# A nanobody against a putative choline kinase

The surface this nanobody covered on a putative choline kinase from Spiroplasma combined a helix near the C-terminus, a cluster of polar and acidic loops, and a small patch of strand. Every structure and binding outcome here came from computation, with nothing measured.

Target: MKYKCWKKLALGITNQNYLTNNNLFVRYSLPDTAFYLDHQNEIKVLEALKTTPWTIPIVDYGFEENNFYLVSHYLTNSTTIDANNLTPSLLKEASTLLKNLWAIKIDNDVVFNPKQFLNNFKVKIKTPLVDLTGYEKTIDYQKLATPTKDLVLCHNDLNPGNFLISKNKMYLIDFEYAMYNDRLFDIGSFISETLTKQEDINLWLTFFDLSPQEKEKLAAWINYQNILWIYWATYMYQERQNPIFYDIILAKYQKLKQEGQRF

Starting nanobody: QVKLQESGGGLVQPGGSLRLSCASSVPLFFFYIMGWYRQAPGKQRELVAGIRLSGSTNYADSVKGRFTISRDDAKNTVFLQMNSLTTEDTAVYYCNAERYGSYIRFEYWGQGTQVTVSS

The predicted pose of the binder on its target:
Amino acid sequence: MKYKCWKKLALGITNQNYLTNNNLFVRYSLPDTAFYLDHQNEIKVLEALKTTPWTIPIVDYGFEENNFYLVSHYLTNSTTIDANNLTPSLLKEASTLLKNLWAIKIDNDVVFNPKQFLNNFKVKIKTPLVDLTGYEKTIDYQKLATPTKDLVLCHNDLNPGNFLISKNKMYLIDFEYAMYNDRLFDIGSFISETLTKQEDINLWLTFFDLSPQEKEKLAAWINYQNILWIYWATYMYQERQNPIFYDIILAKYQKLKQEGQRF
Amino acid sequence: QVKLQESGGGLVQPGGSLRLSCASSVPLFFFYIMGWYRQAPGKQRELVAGIRLSGSTNYADSVKGRFTISRDDAKNTVFLQMNSLTTEDTAVYYCNAERYGSYIRFEYWGQGTQVTVSS
């Protein structure tokens, strides 16, 4: 490897993550993700974000034996958003970061295709672990269609671990899924990955002033995402045999089976 | 707020049994792994038993065959059945839950319940 790794970090579930002896964070992508990640687009996104105060400056990036790597500064003494630290001010700060991201313009943009993206995983799965046939039929791709004028640069993977907090400042990290998409995807991603109480969901939604039609489309995006990430986790379990992916499958499947949160 | 609340601790004679409960303020499927840790005076906190969403369990060698972890998703509660207790089992028992993020493991802890095994 180009960078001398001091410590392999145990926390990354998809990539190999390292800390160097001079306090650099190194992320190596693995070959089994290459069919669904666009690291050339990630480079464009990172270059567009390099002067923003709410992202972590990149030090280096490239390809080693066709595997993408990213190097950034390691933020010491940082925490993340967590279901136990949600406050109105934290939610407002997170909503502001999303609006800042959505305002970024990139030439020659890549656009998210929900049907193609889900199918990329589906065709690679040899052994389904849960029955998604009835749930997949509930995906309304016509409703999800998004006019070009409404497309913005979305993060597309807003789990709470991607919001770092250091010295009372919040940063958005991990842009490997970032591309042009419907902003409602990001709003829904945060709901699905972070929020457990209806009152927190209601507060979150107040920052975006959604119409009734937008709320219906948001529900459709949340339904799509919960199904998508089960297909993703099933593929990853097949390839990696790591029980973490089976845990993710079961957690998201239970969410699909329950009468969900309303908004 | 995610809250984990233990109950069921107390004083018991050697050879006796206790059943610990951990009630969660959120559905158990929010967590990927739940379990019990214990800390005896002057010792480090140690894993006692864990349970995954799949139902798969793991136990410390010192409690295998004597302790059983289980979960009741309808009641949002995890249990530890402790049988054939010895004085070596005296400790504060903590409920723990874990959820994974991209770069971090989220951990949630209860406040603990005292188990004392003595004549």

Residues are numbered sequentially along each chain, without an antibody numbering scheme. Each round made several replacements in the template, the best nanobody so far, and was compared with it.

## Round 1: L53F, S54Q, S102Y, Y103P

Within the binder, L53F, S54Q, S102Y and Y103P were predicted to decrease affinity sharply. No reliable pose emerged. In the template, L53 and S54 lay against the target's helix, while S102 and Y103 hydrogen-bonded to its N159 and D174. Bulkier side chains may have crowded the interface, and proline has no hydroxyl to replace tyrosine's.

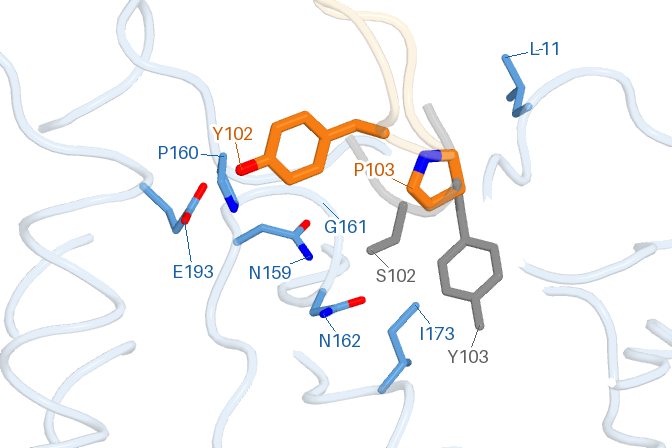
Y103P and S102Y laid onto the template's pose near target N159, G161 and I173, with old side chains gray, new ones orange and target residues blue. Throughout, dashed lines are the polar contacts of just the one model drawn; the text goes by what most predictions agree on, which may be fewer bonds.

## Round 2: Y100L, Y103W

For the binder carrying Y100L and Y103W, predicted association was disfavored relative to the template. Both CDR3 positions kept some packing: leucine against the target's I244, tryptophan against its F25 and I173. But tryptophan traded the hydrogen bond to target D174 for one to the G161 backbone, perhaps a poor exchange.

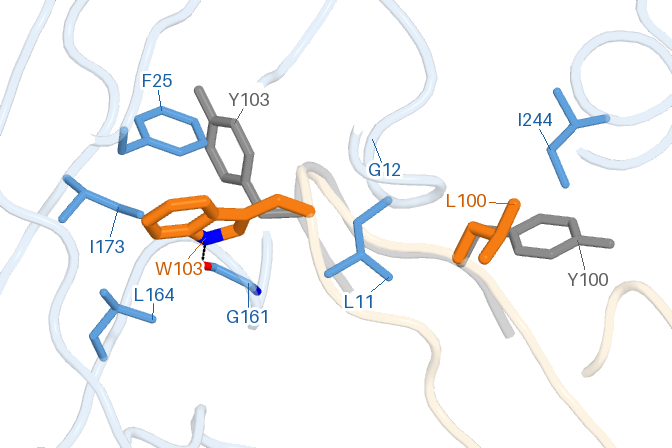
Y103W and Y100L with target F25, G161, I173 and I244.

## Round 3: Y103W, F106H

What Y103W and F106H produced was much weaker predicted binding. Tryptophan again missed the target's D174. Histidine gained hydrogen bonds to target T80 and the I81 backbone but left P160, and the binder's Y108 lost its bond to target D82. The new polar contacts apparently could not cover these losses.

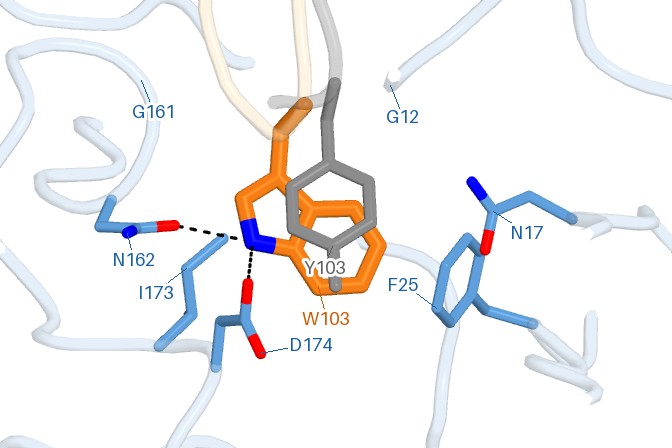
Y103W with target F25, G161, I173 and D174.

## Round 4: F29Y, F30W

The replacements were F29Y and F30W, and the modelled hold on the target became tighter. In CDR1, tyrosine kept phenylalanine's packing against target Q254, K255 and Q258 and added a hydrogen bond to E259. Tryptophan stayed on target A83 and T196, and the binder's V26 also reached T196. Preserving the rings while adding a polar tip plausibly suited this polar helix face. Both replacements entered the template.

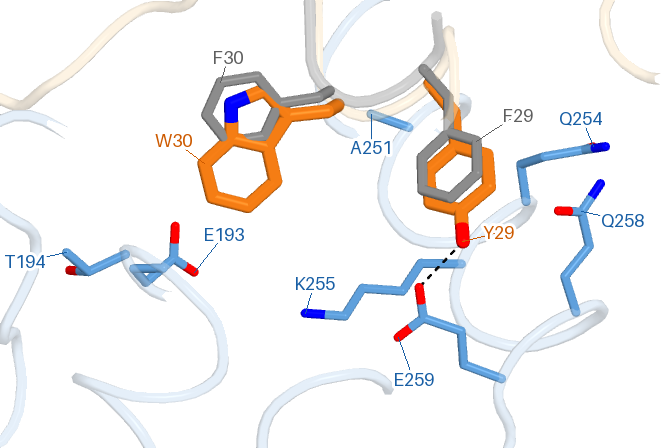
F29Y and F30W with target Q254, K255, Q258 and E259.

## Round 5: S54A, R99G

In the presence of S54A and R99G, predicted binding appeared greatly diminished, and the pose was uncertain. Alanine trimmed a serine that had touched the target's Y246. Glycine removed a salt bridge to target E193 and may have loosened CDR3, making it the likelier cause.

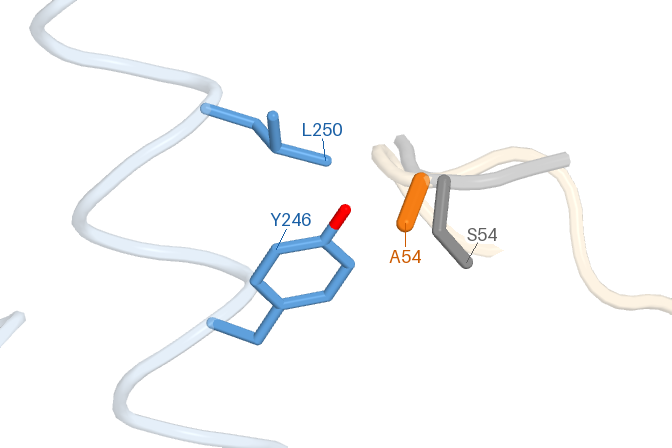
S54A laid onto the template's pose beside target Y246 and L250.

## Round 6: R52G, S54L

R52G and S54L, both in CDR2, were predicted to lower affinity steeply, leaving no dependable pose. R52 had rested on the target's P243 and formed a salt bridge with D247, neither of which a glycine could reproduce. Leucine may also have been too large beside target Y246.

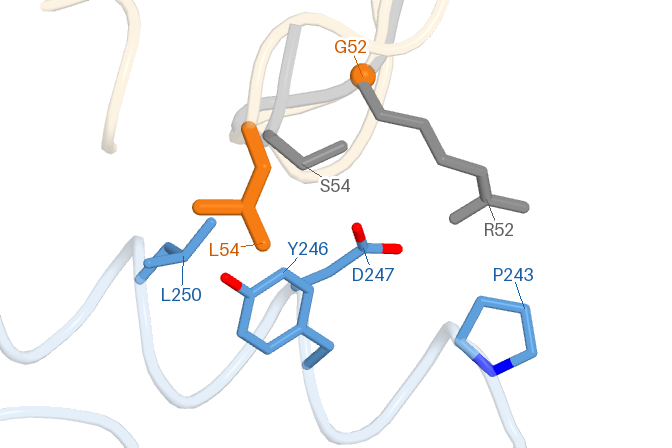
S54L and R52G laid onto the template's pose near target P243, Y246 and D247.

## Round 7: Y103H, F106R

With Y103H and F106R, modelled association was less favorable than the template's. Histidine hydrogen-bonded to target N162 and D174 but gave up tyrosine's packing on N17 and F25. Arginine bonded to target T80 and the I81 backbone and paired with D82, but left P160. The lost ring packing may have outweighed the polar gains.

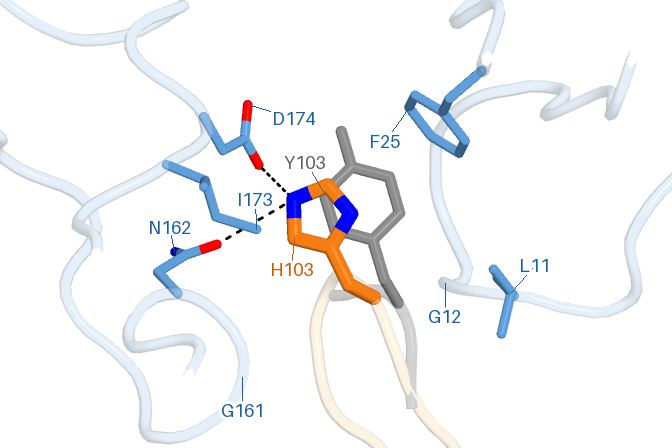
Y103H with target F25, N162, I173 and D174.

## Round 8: Y29E, Y100W, Y103K, I104Q

Y29E, Y100W, Y103K and I104Q produced far weaker predicted binding, with no trustworthy pose. Two packing tyrosines became flexible charged residues, and the ring facing the target's I244 grew. I104 had only grazed the target. The loss could not be assigned to any one replacement.

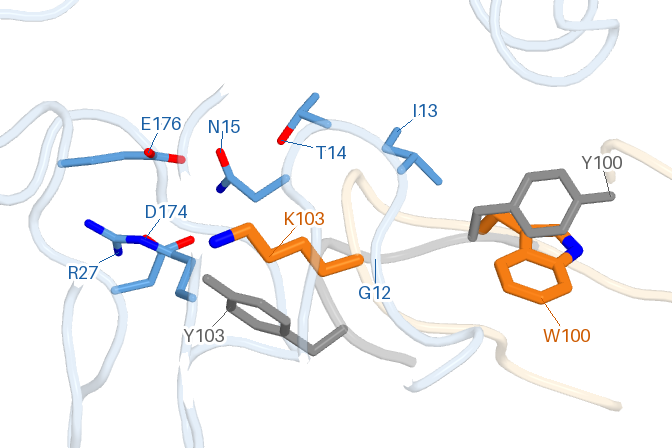
Y103K and Y100W laid onto the template's pose, with target G12, R27 and D174.

## Round 9: S102V, Y108K

After S102V and Y108K, the predicted hold was much looser and the pose unresolved. Valine could not supply serine's side-chain hydrogen bond to the target's N159. Lysine might seem a good partner for target D82, but it displaced a tyrosine that already bonded there and packed against N84.

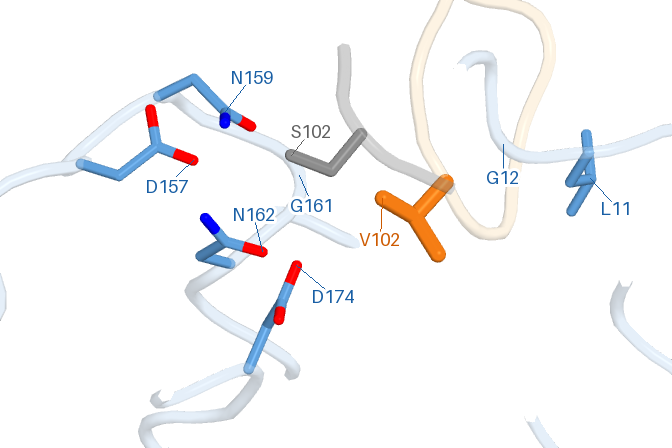
S102V with target G12, N159 and N162.

## Round 10: E98Q, G101A, I104V, F106Y

In the presence of E98Q, G101A, I104V and F106Y, predicted binding appeared enhanced. Tyrosine kept phenylalanine's packing on target D82 and P160 while adding hydrogen bonds to T80 and the backbones of I81 and G161. Alanine settled against target N159 and P160, and valine against T80, where their predecessors had made only glancing contacts. The binder's S102 lost a backbone bond to target G12 but gained a bond to N162.

Position 98 made no consistent contact before or after. Small additions that preserved packing probably helped, though none was tested alone. All four were carried forward.

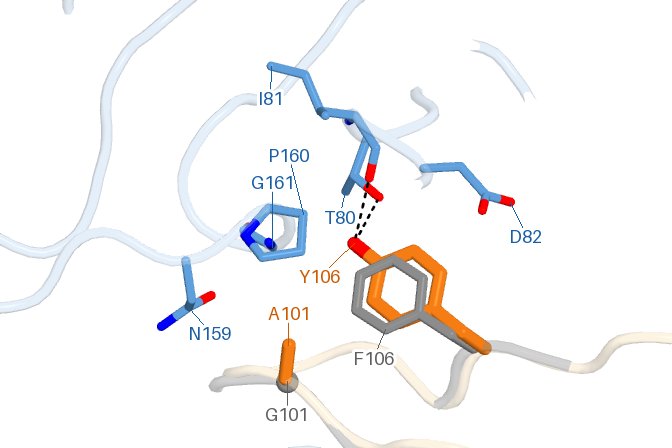
F106Y and G101A with target T80, I81, D82, N159, P160 and G161.

## Round 11: Y29H, Y32E, L53I, Y108F

Together, Y29H, Y32E, L53I and Y108F were predicted to decrease affinity greatly. Histidine and isoleucine kept most of the old contacts, but glutamate put a negative charge beside the target's D247, and phenylalanine could not hydrogen-bond to D82. The pose shifted, and the binder's R99 lost target E193 and approached the like-charged K255. Repulsion may have contributed.

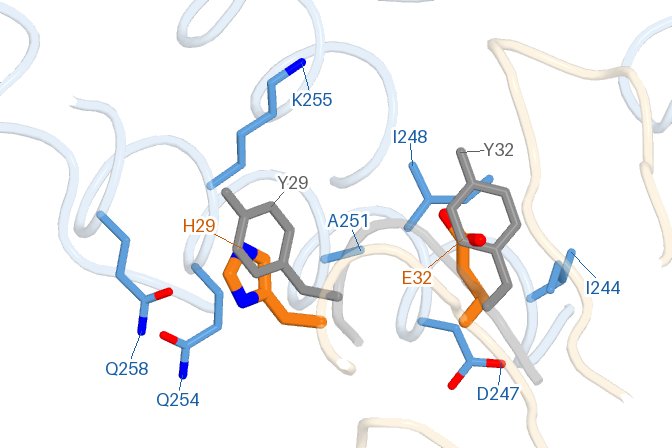
Y29H and Y32E with target D247, I248, A251 and Q258.

## Round 12: Y103G, Y106Q

For the binder carrying Y103G and Y106Q, predicted association was strongly disfavored. Glycine lost the packing on target I173 and the hydrogen bond to D174. Glutamine still reached target I81 and D82 but lost T80, P160 and G161, and the binder's Y108 no longer bonded to D82. Removing both rings likely left CDR3 poorly anchored.

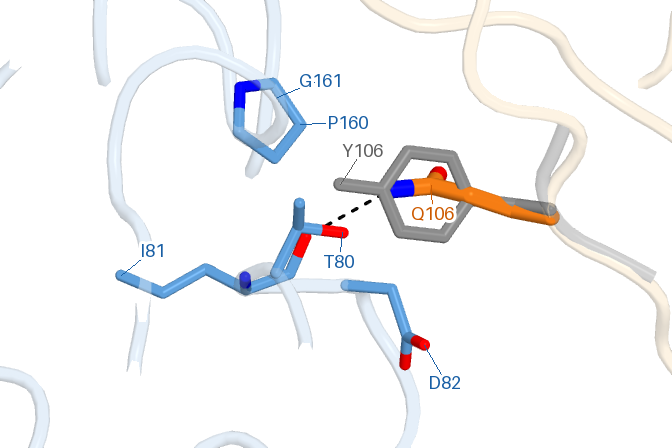
Y106Q with target T80, I81, D82, P160 and G161.

## Round 13: Y29W, Y32I, R99W, S102P

What Y29W, Y32I, R99W and S102P produced was far weaker modelled binding and no convincing pose. Both CDR1 tyrosines on the target's helix were altered. In CDR3, the new side chains could supply neither the salt bridge to target E193 nor the hydrogen bonds to N159 and N162, probably costly losses.

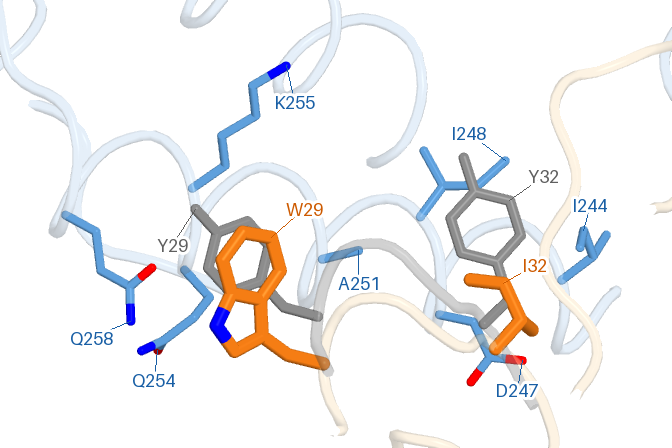
Y29W and Y32I with target D247, I248, Q254 and Q258.

## Round 14: W30R, A101G, Y103R, Y106L

With W30R, A101G, Y103R and Y106L, the computed hold was looser. R103 formed a salt bridge with target D174 but sat near the positive R27, while R30 left target A83 and lay near K255. Glycine gave up packing, and leucine kept only target P160, losing tyrosine's hydrogen bonds. The new salt bridge seemingly could not compensate.

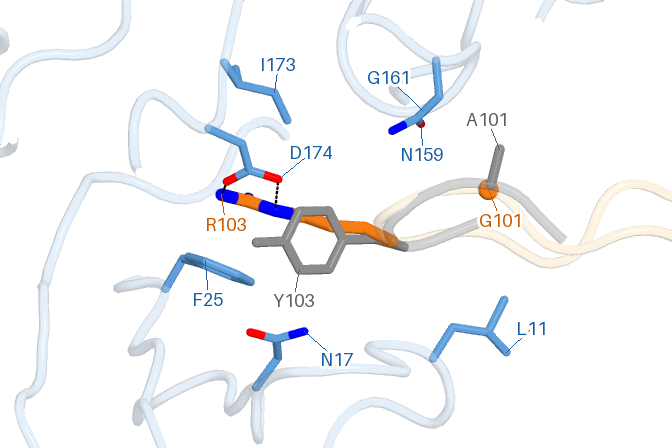
Y103R and A101G with target F25, N159, I173 and D174.

## Round 15: R52H, L53A, Y100F, S102P

In the presence of R52H, L53A, Y100F and S102P, predicted binding appeared much diminished. Histidine reduced the salt bridge with target D247 to a hydrogen bond, and alanine lost contact with that residue. Phenylalanine still touched target I244. Proline lost the bonds to target N159 and N162, and the binder's neighboring A101 lost its packing, suggesting a disturbed loop.

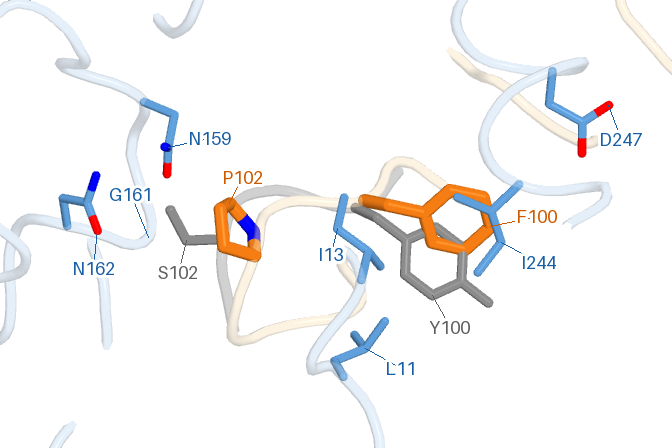
S102P and Y100F with target N159, N162 and I244.

## Round 16: Y29T, W30N, Y100W, S102Y

Y29T, W30N, Y100W and S102Y were predicted to cut affinity sharply, and no pose could be assigned with confidence. CDR1 lost two packing rings, while CDR3 gained bulk at the positions facing target I244 and N159. Either could explain the decline.

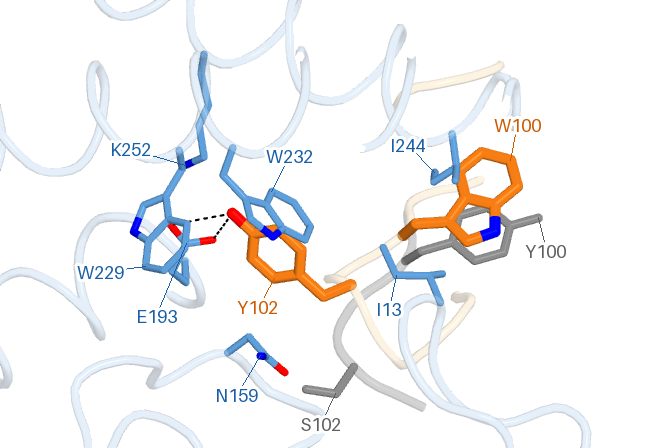
S102Y and Y100W with target N159, E193 and I244.

## What the predictions favor

The best design came from round 10 and carried F29Y, F30W, E98Q, G101A, I104V and F106Y. Its modelled interface was confident, and its predicted binding far exceeded that of the starting nanobody.

Final nanobody: QVKLQESGGGLVQPGGSLRLSCASSVPLYWFYIMGWYRQAPGKQRELVAGIRLSGSTNYADSVKGRFTISRDDAKNTVFLQMNSLTTEDTAVYYCNAQRYASYVRYEYWGQGTQVTVSS

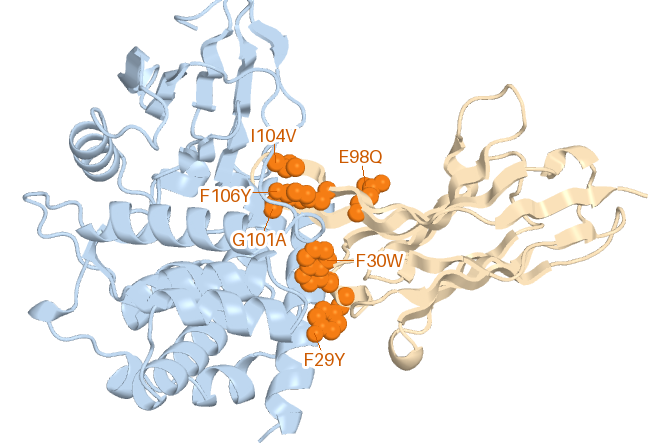
The final complex, with the target pale blue, the binder pale orange and side chains that differ from the start as orange spheres.

Because replacements always came in groups, the preferences at individual positions are inferences. Along the target's helix, the predictions favored binder tyrosines at 29, 32 and 100 and leucine at 53, with tryptophan at 30 against the nearby loops. They also favored keeping binder R52 and R99, paired with target D247 and E193.

Among the target's polar loops, they favored side chains that both pack and hydrogen-bond: binder Y103 at target D174, Y106 between T80 and G161, and Y108 at D82. Small residues suited binder positions 101 and 102, with alanine against target P160 and serine bonding to N159 and N162.

The predictions argued against trading these rings for purely polar or charged contacts, removing either arginine, replacing S102 with a bulky residue or proline, and bringing like charges near target D247, K255 or R27.